# Reshaping a minibinder against a STAS/SEC14 domain

The binder covers a patch of helices and loops, edged by strand, on a STAS/SEC14 domain-containing protein from a Verrucomicrobiota bacterium. This surface mixes aromatic side chains with small glycines and alanines.

Target sequence: MSAILEQHPDRLLLLRLAGELKKSEFDAVQAEFVQKIAGSGPVKLLVLLENFTGWERSEAWGDTDFFFEHRNDFLKIAVVGNPSWGAQVLAFTGAGLRKGPVQMFPETGEAEARAWLAE

Starting binder, 94 residues: SEEEKKELKRRLKEAKDRIVEQLKKESKSEEDSSARRIAQKFLDNLATFFEGLLDLLEDDLDMKELDDKFKDEMREFRSFLFDFLSELQSSRSQ

Modelled complex:
Amino acid sequence: MSAILEQHPDRLLLLRLAGELKKSEFDAVQAEFVQKIAGSGPVKLLVLLENFTGWERSEAWGDTDFFFEHRNDFLKIAVVGNPSWGAQVLAFTGAGLRKGPVQMFPETGEAEARAWLAE
Amino acid sequence: SEEEKKELKRRLKEAKDRIVEQLKKESKSEEDSSARRIAQKFLDNLATFFEGLLDLLEDDLDMKELDDKFKDEMREFRSFLFDFLSELQSSRSQ
């Protein structure tokens, strides 16, 4: 129950991450993206970190196949959460290796994040 | 192409600078010396990772060859990243 992907209007995907992000649950979200969304054109991603406590300890996080295959399927990625996670989120998402920007917003900044995604 | 390499170099420099700045903000208020050492070690490895990517852009490689090299660098960095994130998360959660 740590990762839920929702499709929304206007090419927006919403990803809710709660508590500890488990590798198996993140893999399931990526598989859902591939099966239902990939190939339909680029999308905007809003990630909501809800009581986020970090990543499950696992060596499997070294798998980069999804990233290199789909890194440019996302026009923009906005992450809303506690700023203490900022550096780790930017590193995990591979900011700079994507054509589209990744931006972190504070917990109170969901409206700003949504406005930025719409620009 | 050289245009693609220039843009990628720009994005990587910007991303490095943003992450380093954010990490320095996150570590500035740490009173626990163990957490500060973990954050500094992460910063050093992050710098090494980005400098490695930027060095590859100076080689005479096409974009496909660069992506193959970037995959290797990123796999290694992600393995490192999650080891250190686990230590930092444990240290903070008490």
């Amino acid at each position: 129950m740590s990762a839920i992907l929702e499709q929304h209007p206007d090419r927006l995907l919403l990803l809710r991450l709660a508590g500890e992000l488990k590798k198996s649950e993140f893999d399931a979200v990526q598989a859902e993206f591939v099966q239902k969304i990939a190939g339909s054109g680029p999308v905007k991603l809003l990630v909501l970190l809800e009581n986020f406590t970090g990543w499950e300890r696992s060596e499997a996080w070294g798998d980069t196949d999804f990233f290199f295959e789909h890194r440019n399927d996302f026009l923009k990625i906005a992450v809303v959460g506690n700023p203490s996670w900022g550096a780790q989120v930017l590193a995990f998402t591979g900011a700079g290796l994507r054509k589209g920007p990744v931006q972190m917003f504070p917990e109170t900044g969901e409206a700003e994040a949504r406005a930025w995604l719409a620009e | 192409s050289e245009e693609e390499k220039k843009e990628l170099k720009r994005r990587l420099k910007e991303a490095k600078d943003r992450i380093v700045e954010q990490l320095k903000k996150e570590s500035k208020s740490e009173e626990d010396s163990s957490a500060r050492r973990i954050a500094q070690k992460f910063l050093d490895n992050l710098a090494t990772f980005f400098e490695g990517l930027l060095d590859l852009l100076e080689d005479d490689l096409d974009m496909k060859e660069l992506d193959d090299k970037f995959k290797d660098e990123m796999r290694e960095f992600r393995s490192f990243l999650f080891d250190f994130l686990s230590e930092l998360q444990s240290s903070r959660s008490q």

All structures and outcomes here are computed predictions, untested by experiment. Each mutant carries replacements in the binder and is compared with the parent, the best design so far.

## p.Arg11Asn, p.Met74Phe

Problem: Can you tell whether p.Arg11Asn with p.Met74Phe damages the modelled interface?

Solution: Yes, predicted binding suffers, and the parent stays. In helix 1, Arg11 hydrogen-bonds to the backbone of target Gly96 and Arg98, which the shorter Asn only grazes. In helix 3, Phe74 keeps methionine's contacts and adds target Gly94, apparently without compensating.

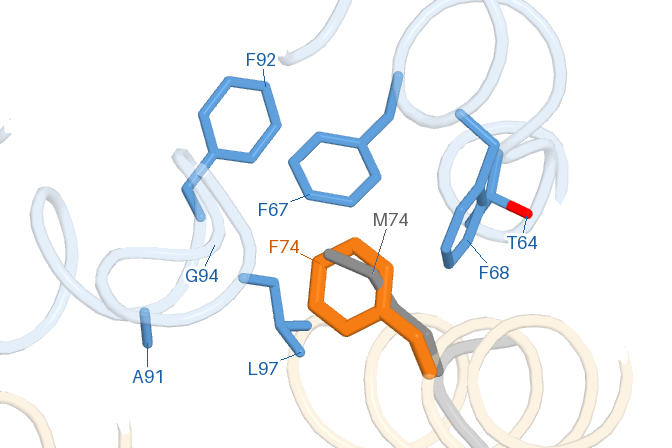
p.Met74Phe near target Thr64, Phe67, Phe68 and Gly94, with the old side chain gray, the new orange and the target blue. In every panel, a dashed line is a polar contact in that particular model; the description keeps to bonds found in a majority of the models.

## p.Lys71Val, p.Phe82Trp

Problem: Would swapping the parent for the p.Lys71Val, p.Phe82Trp mutant improve predicted binding?

Solution: No, it is a major setback, with no reliable binding pose. In the parent, Lys71 lies against target Phe68, and Phe82 against target Trp55, Trp61 and Phe92. Tryptophan may overfill that aromatic cluster.

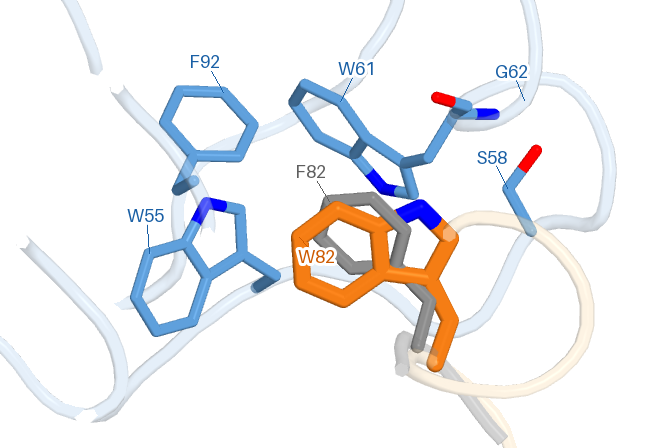
p.Phe82Trp beside target Trp55, Trp61 and Phe92.

## p.Ala15Lys, p.Phe70Arg, p.Ser79Tyr

Problem: Do p.Ala15Lys, p.Phe70Arg and p.Ser79Tyr favor or disfavor predicted binding?

Solution: They strongly disfavor it, leaving the binder's placement uncertain. Ala15 normally meets target Ala95, Phe70 covers target Phe68 and Leu97, and Ser79 skims target Gly62. Introducing charges at two nonpolar contacts is plausibly costly.

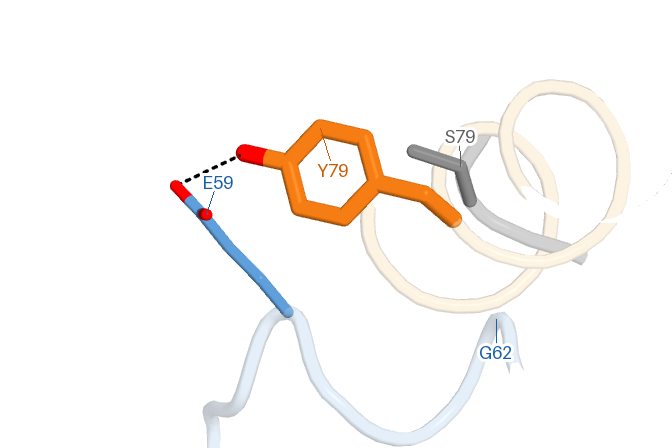
p.Ser79Tyr near target Glu59 and Gly62.

## p.Arg11Lys, p.Phe70Pro, p.Leu85Phe

Problem: Assess whether p.Arg11Lys, p.Phe70Pro and p.Leu85Phe damage predicted binding.

Solution: They do, severely, and no trustworthy complex emerges. Lysine keeps the charge but has fewer hydrogen-bond donors, proline may distort helix 3, and phenylalanine adds bulk where Leu85 meets target Trp55 and Gln88.

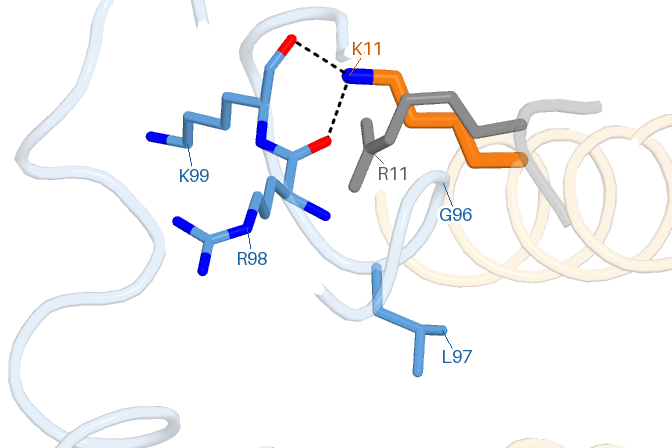
p.Arg11Lys beside target Gly96, Leu97, Arg98 and Lys99.

## p.Arg11Gln, p.Arg18Tyr, p.Ile19Met

Problem: Do p.Arg11Gln, p.Arg18Tyr and p.Ile19Met strengthen or weaken the modelled complex?

Solution: They weaken it greatly, and the pose becomes doubtful. All alter helix 1, where Arg11 bonds to the target's loop, Arg18 bonds to target Val102's backbone, and Ile19 rests on target Ala87 and Leu90. Any could be responsible.

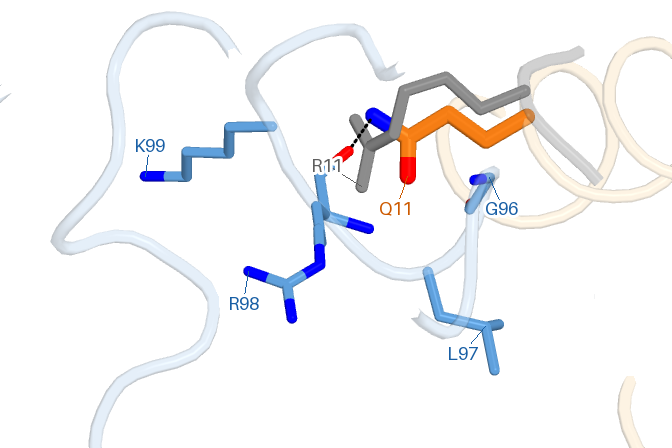
p.Arg11Gln near target Gly96, Arg98 and Lys99.

## p.Leu12Arg, p.Arg75Leu, p.Leu85Ser

Problem: Does the p.Leu12Arg, p.Arg75Leu, p.Leu85Ser mutant weaken or strengthen the predicted association?

Solution: It weakens it sharply, with no dependable docking. Arg75 hardly reaches the target, but Leu12 covers target Gly96 and Leu97, and Leu85 covers target Trp55. Polar replacements probably suit these greasy contacts poorly.

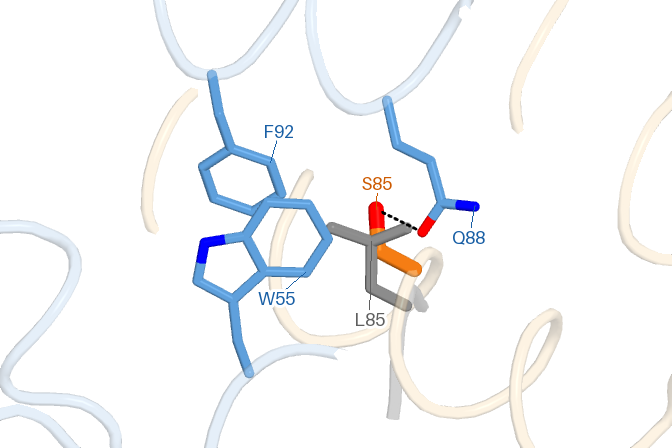
p.Leu85Ser beside target Trp55, Gln88 and Phe92.

## p.Phe70Tyr, p.Arg78His

Problem: Can you tell whether p.Phe70Tyr with p.Arg78His damages the modelled interface?

Solution: Yes, predicted binding suffers badly, and no convincing pose remains. Tyrosine brings a hydroxyl to a nonpolar contact, while histidine may fall short of the backbone of target Asp63 and Phe92, where Arg78 hydrogen-bonds.

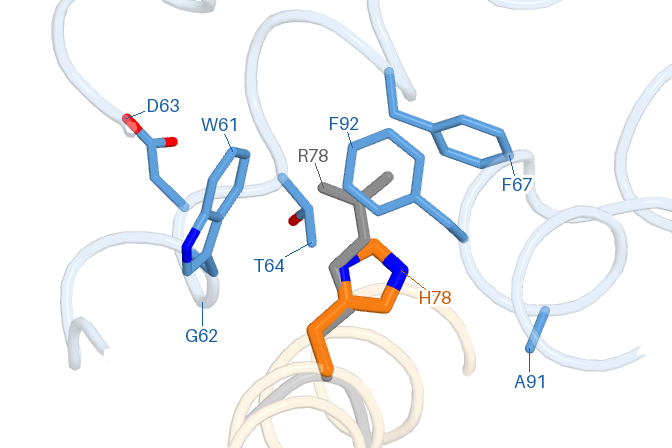
p.Arg78His near target Asp63, Thr64 and Phe92.

## p.Arg11Asn, p.Phe50Tyr

Problem: Would swapping the parent for the p.Arg11Asn, p.Phe50Tyr mutant improve predicted binding?

Solution: No, it is a lateral change, so the parent stays. Asn11 loses arginine's hydrogen bonds. In helix 2, Phe50 only brushes target Ala95, whereas Tyr50 hydrogen-bonds to its backbone. Gain and loss may cancel.

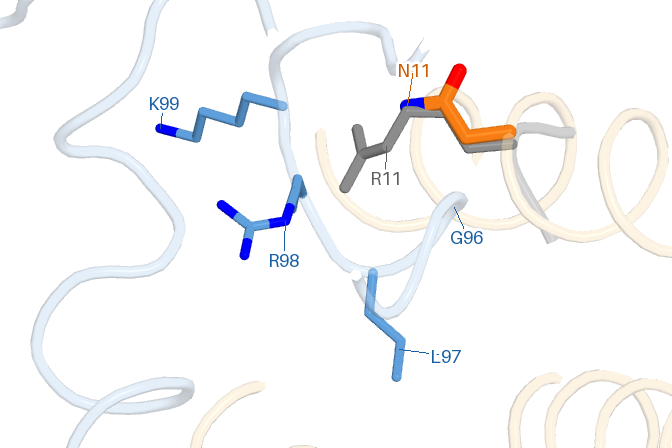
p.Arg11Asn beside target Gly96 and Arg98.

## p.Arg78Lys, p.Phe82Met

Problem: Do p.Arg78Lys and p.Phe82Met favor or disfavor predicted binding?

Solution: Neither, it seems, and neither is adopted. Lys78 gives up arginine's backbone bonds, while Met82 still touches target Trp55 and Trp61 but leaves target Phe92. The flexible methionine appears an adequate substitute for the ring.

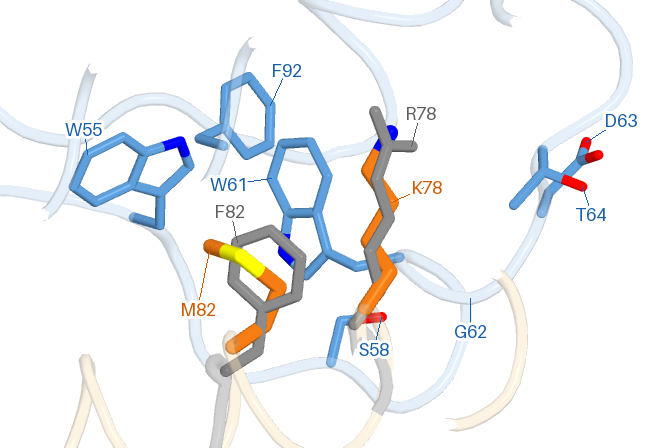
p.Arg78Lys and p.Phe82Met near target Trp55, Trp61, Asp63 and Phe92.

## p.Phe50Leu, p.Asp67Glu

Problem: Assess whether p.Phe50Leu with p.Asp67Glu damages predicted binding.

Solution: It does, heavily, and the binder cannot be placed reliably. Phe50 has little target contact to lose, but may support the binder's fold. Asp67 forms a salt bridge with target Arg71, which the longer glutamate could misalign.

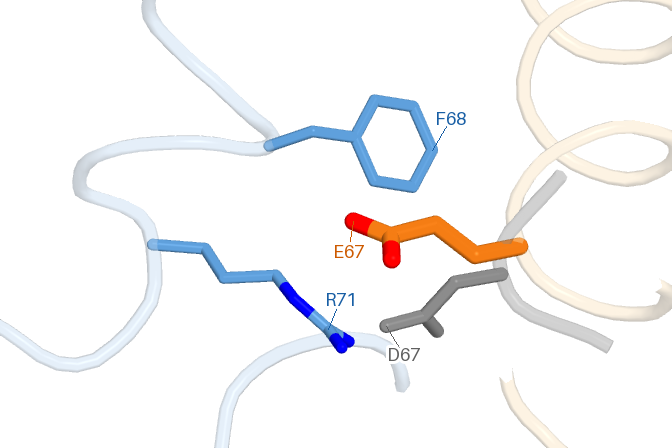
p.Asp67Glu beside target Phe68 and Arg71.

## p.Phe50Tyr, p.Phe82Met, p.Leu85Ile

Problem: Do p.Phe50Tyr, p.Phe82Met and p.Leu85Ile strengthen or weaken the modelled complex?

Solution: They strengthen it greatly, and this mutant becomes the parent. Tyr50 again bonds to target Ala95's backbone, now with Arg11 intact. Met82 lies against target Trp55 and Trp61, and Ile85 keeps target Trp55 while releasing Gln88. Binder Leu8, Ile19 and Phe42 also gain contacts. A new hydrogen bond plus repacking may explain the result, though no replacement is isolated.

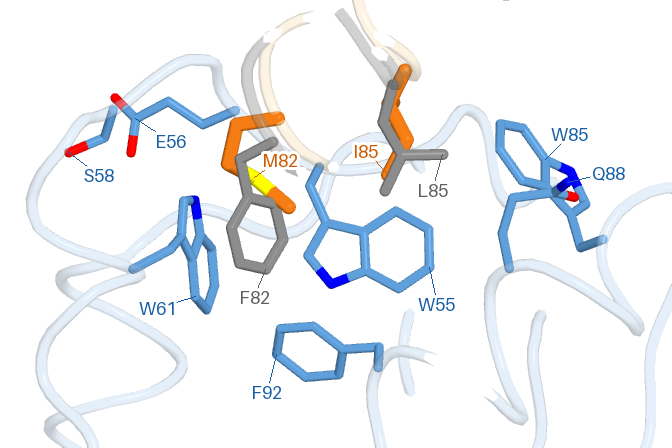
p.Phe82Met and p.Leu85Ile near target Trp55, Trp61, Gln88 and Phe92.

## p.Arg11Asn, p.Arg18Gln

Problem: Does the p.Arg11Asn, p.Arg18Gln mutant weaken or strengthen the predicted association?

Solution: It does neither, so the parent stays. Asn11 retains only a contact with target Gly96. Gln18 preserves the bond to target Val102's backbone and adds packing against target Leu90, perhaps offsetting that loss.

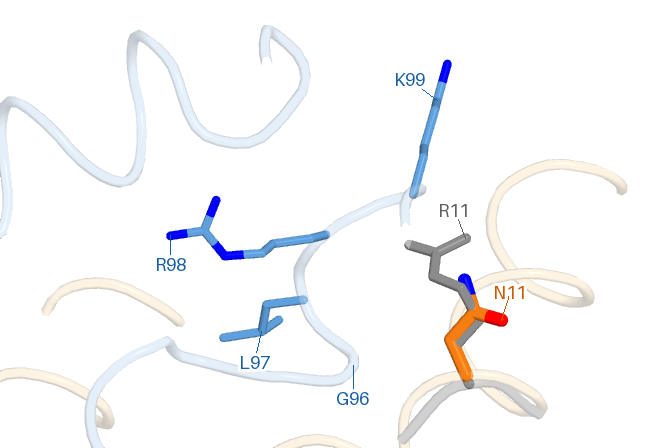
p.Arg11Asn near target Gly96, Arg98 and Lys99.

## p.Arg18Gln, p.Glu31Ser, p.Ser86Ala

Problem: Can you tell whether p.Arg18Gln, p.Glu31Ser and p.Ser86Ala damage the modelled interface?

Solution: No, predicted binding benefits, and all three carry forward. Gln18 again engages target Leu90 and Val102. Helix-friendly Ala86 settles against target Arg57, which serine only grazed. Loop position 31 makes no lasting target contact either way. Closer packing may account for the gain.

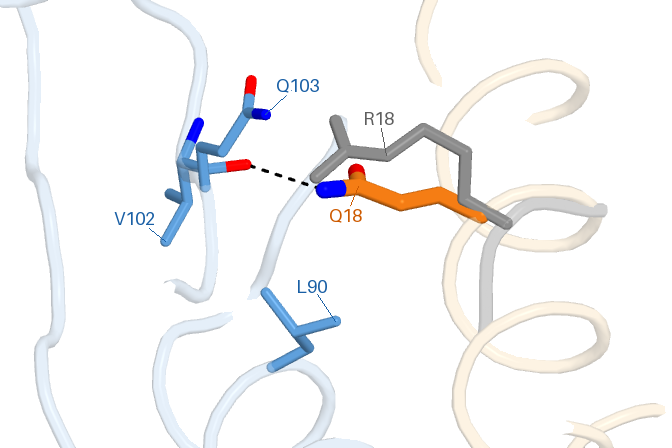
p.Arg18Gln beside target Leu90, Val102 and Gln103.

## p.Leu8Ile, p.Ile85Val

Problem: Would swapping the parent for the p.Leu8Ile, p.Ile85Val mutant improve predicted binding?

Solution: Yes, and it becomes the parent. Ile8 loses leucine's contact with target Leu97, the smaller Val85 still touches target Trp55 and Trp85, and binder Leu81 reaches target Gln88. These shifts do not clearly explain the improvement.

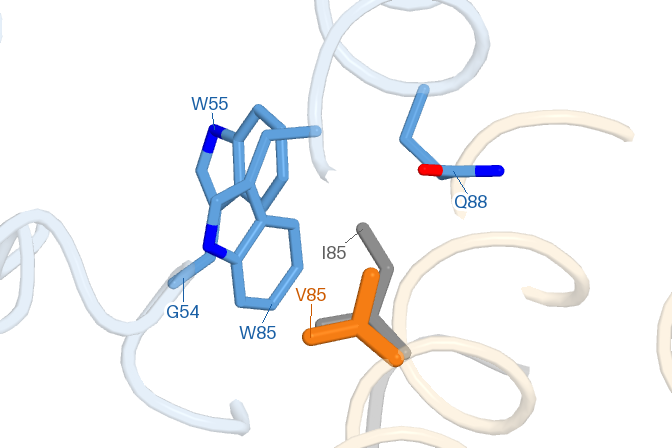
p.Ile85Val near target Trp55, Trp85 and Gln88.

## p.Arg11Asn, p.Glu26Leu

Problem: Do p.Arg11Asn and p.Glu26Leu favor or disfavor predicted binding?

Solution: They strongly disfavor it. Glu26 hydrogen-bonds to the backbone of target Gly86 and Ala87, near the start of a helix, where a negative charge generally suits exposed amides. Leucine cannot do this and touches only target Ser84. Asn11 also loses its predecessor's bonds, so helix 1 probably loosens at two places.

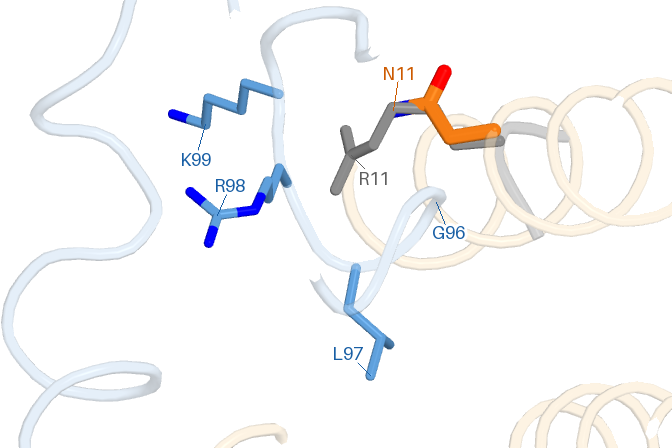
p.Arg11Asn beside target Gly96, Leu97 and Arg98.

## p.Arg11Asn, p.Glu26Leu, p.Met82Phe

Problem: Assess whether p.Arg11Asn, p.Glu26Leu and p.Met82Phe damage predicted binding.

Solution: They do, markedly. The same helix 1 hydrogen bonds disappear. Phe82 meets target Trp55, Trp61 and Phe92, as methionine does in this parent, and brings no rescue.

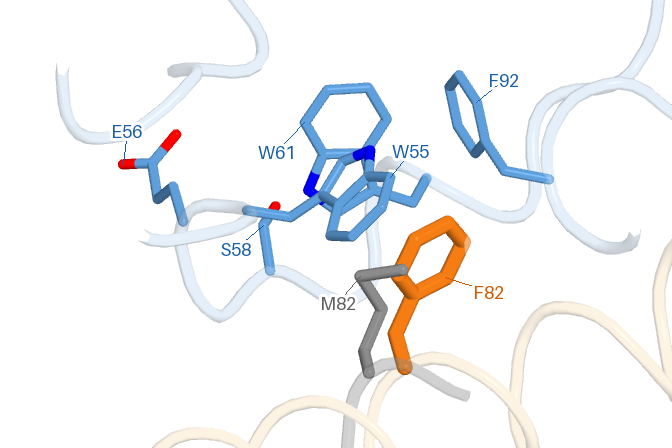
p.Met82Phe among target Trp55, Trp61 and Phe92.

## p.Glu26Asp, p.Phe42Lys, p.Arg78Lys

Problem: Do p.Glu26Asp, p.Phe42Lys and p.Arg78Lys strengthen or weaken the modelled complex?

Solution: They weaken it greatly. Asp26 keeps the charge but loses the backbone bonds, suggesting that reach matters. Lys42 abandons phenylalanine's packing on target Ala87 and Gln88, and Lys78 lacks arginine's bond to target Trp61's backbone.

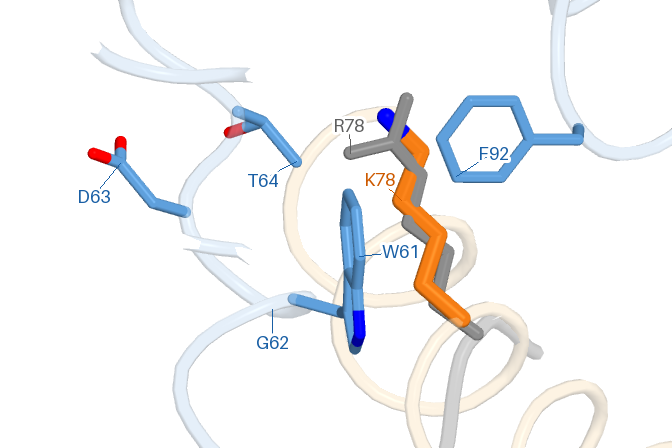
p.Arg78Lys near target Trp61 and Phe92.

## p.Ile8Leu, p.Leu12Phe, p.Phe70Ser

Problem: Does the p.Ile8Leu, p.Leu12Phe, p.Phe70Ser mutant weaken or strengthen the predicted association?

Solution: It weakens it. Positions 8 and 12 keep their partners, but little Ser70 no longer reaches target Leu97, and binder Arg11 loses its bond to target Gly96. The grip on this loop seems to slacken.

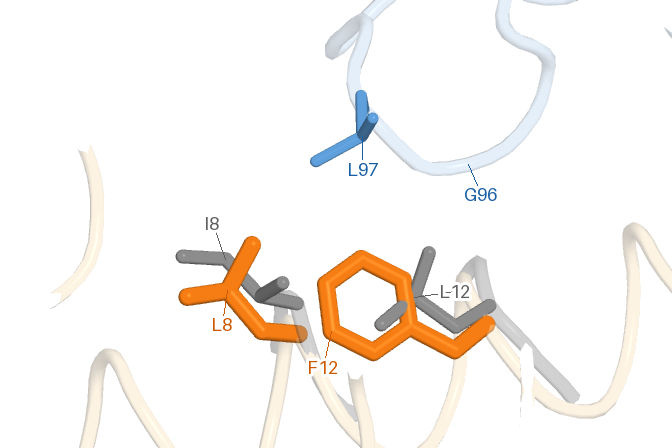
p.Leu12Phe and p.Ile8Leu beside target Gly96 and Leu97.

## p.Arg11Asn, p.Met82Phe

Problem: Can you tell whether p.Arg11Asn with p.Met82Phe damages the modelled interface?

Solution: Yes, predicted binding suffers greatly, and the parent stays. Asn11 again forfeits the loop hydrogen bonds, while Phe82 keeps methionine's partners. Because this happens with Glu26 intact, Leu26 cannot be singled out for the earlier declines.

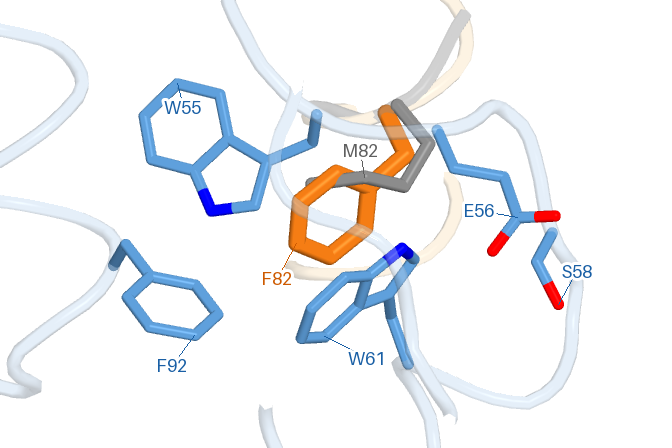
p.Met82Phe near target Trp55, Trp61 and Phe92.

## The overall best design

The best design carries p.Leu8Ile, p.Arg18Gln, p.Glu31Ser, p.Phe50Tyr, p.Phe82Met, p.Leu85Val and p.Ser86Ala. It is predicted to bind far better than the starting design, with a confidently modelled interface.

Final sequence: SEEEKKEIKRRLKEAKDQIVEQLKKESKSESDSSARRIAQKFLDNLATFYEGLLDLLEDDLDMKELDDKFKDEMREFRSFLMDFVAELQSSRSQ

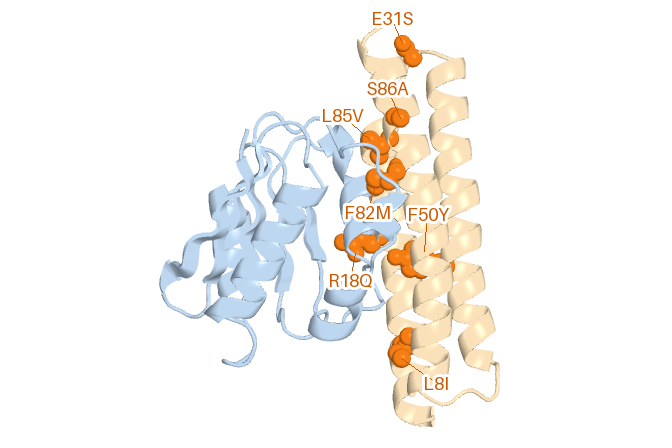
The final complex, with the target pale blue, the binder pale orange and side chains differing from the start as orange spheres.

## What this target wants

The predictions favor polar side chains that reach the target's backbone: binder Arg11 to Gly96 and Arg98, Gln18 to Val102, Glu26 to Gly86 and Ala87, Tyr50 to Ala95, and Arg78 to Trp61. Binder Asp67 adds a salt bridge with target Arg71.

They also favor well-fitted nonpolar packing. Binder Leu12 and Phe70 cover target Leu97, while binder Ile19 and Phe42 cover target Ala87. Against the target's tryptophans, the best design uses flexible Met82 and compact Val85 rather than rings.

The models discourage charged or polar replacements at these nonpolar contacts, proline within helix 3, and shorter side chains at binder positions 11 and 26, although Asn11 is tolerated in some combinations. Since every mutant combines replacements, these preferences remain inferences.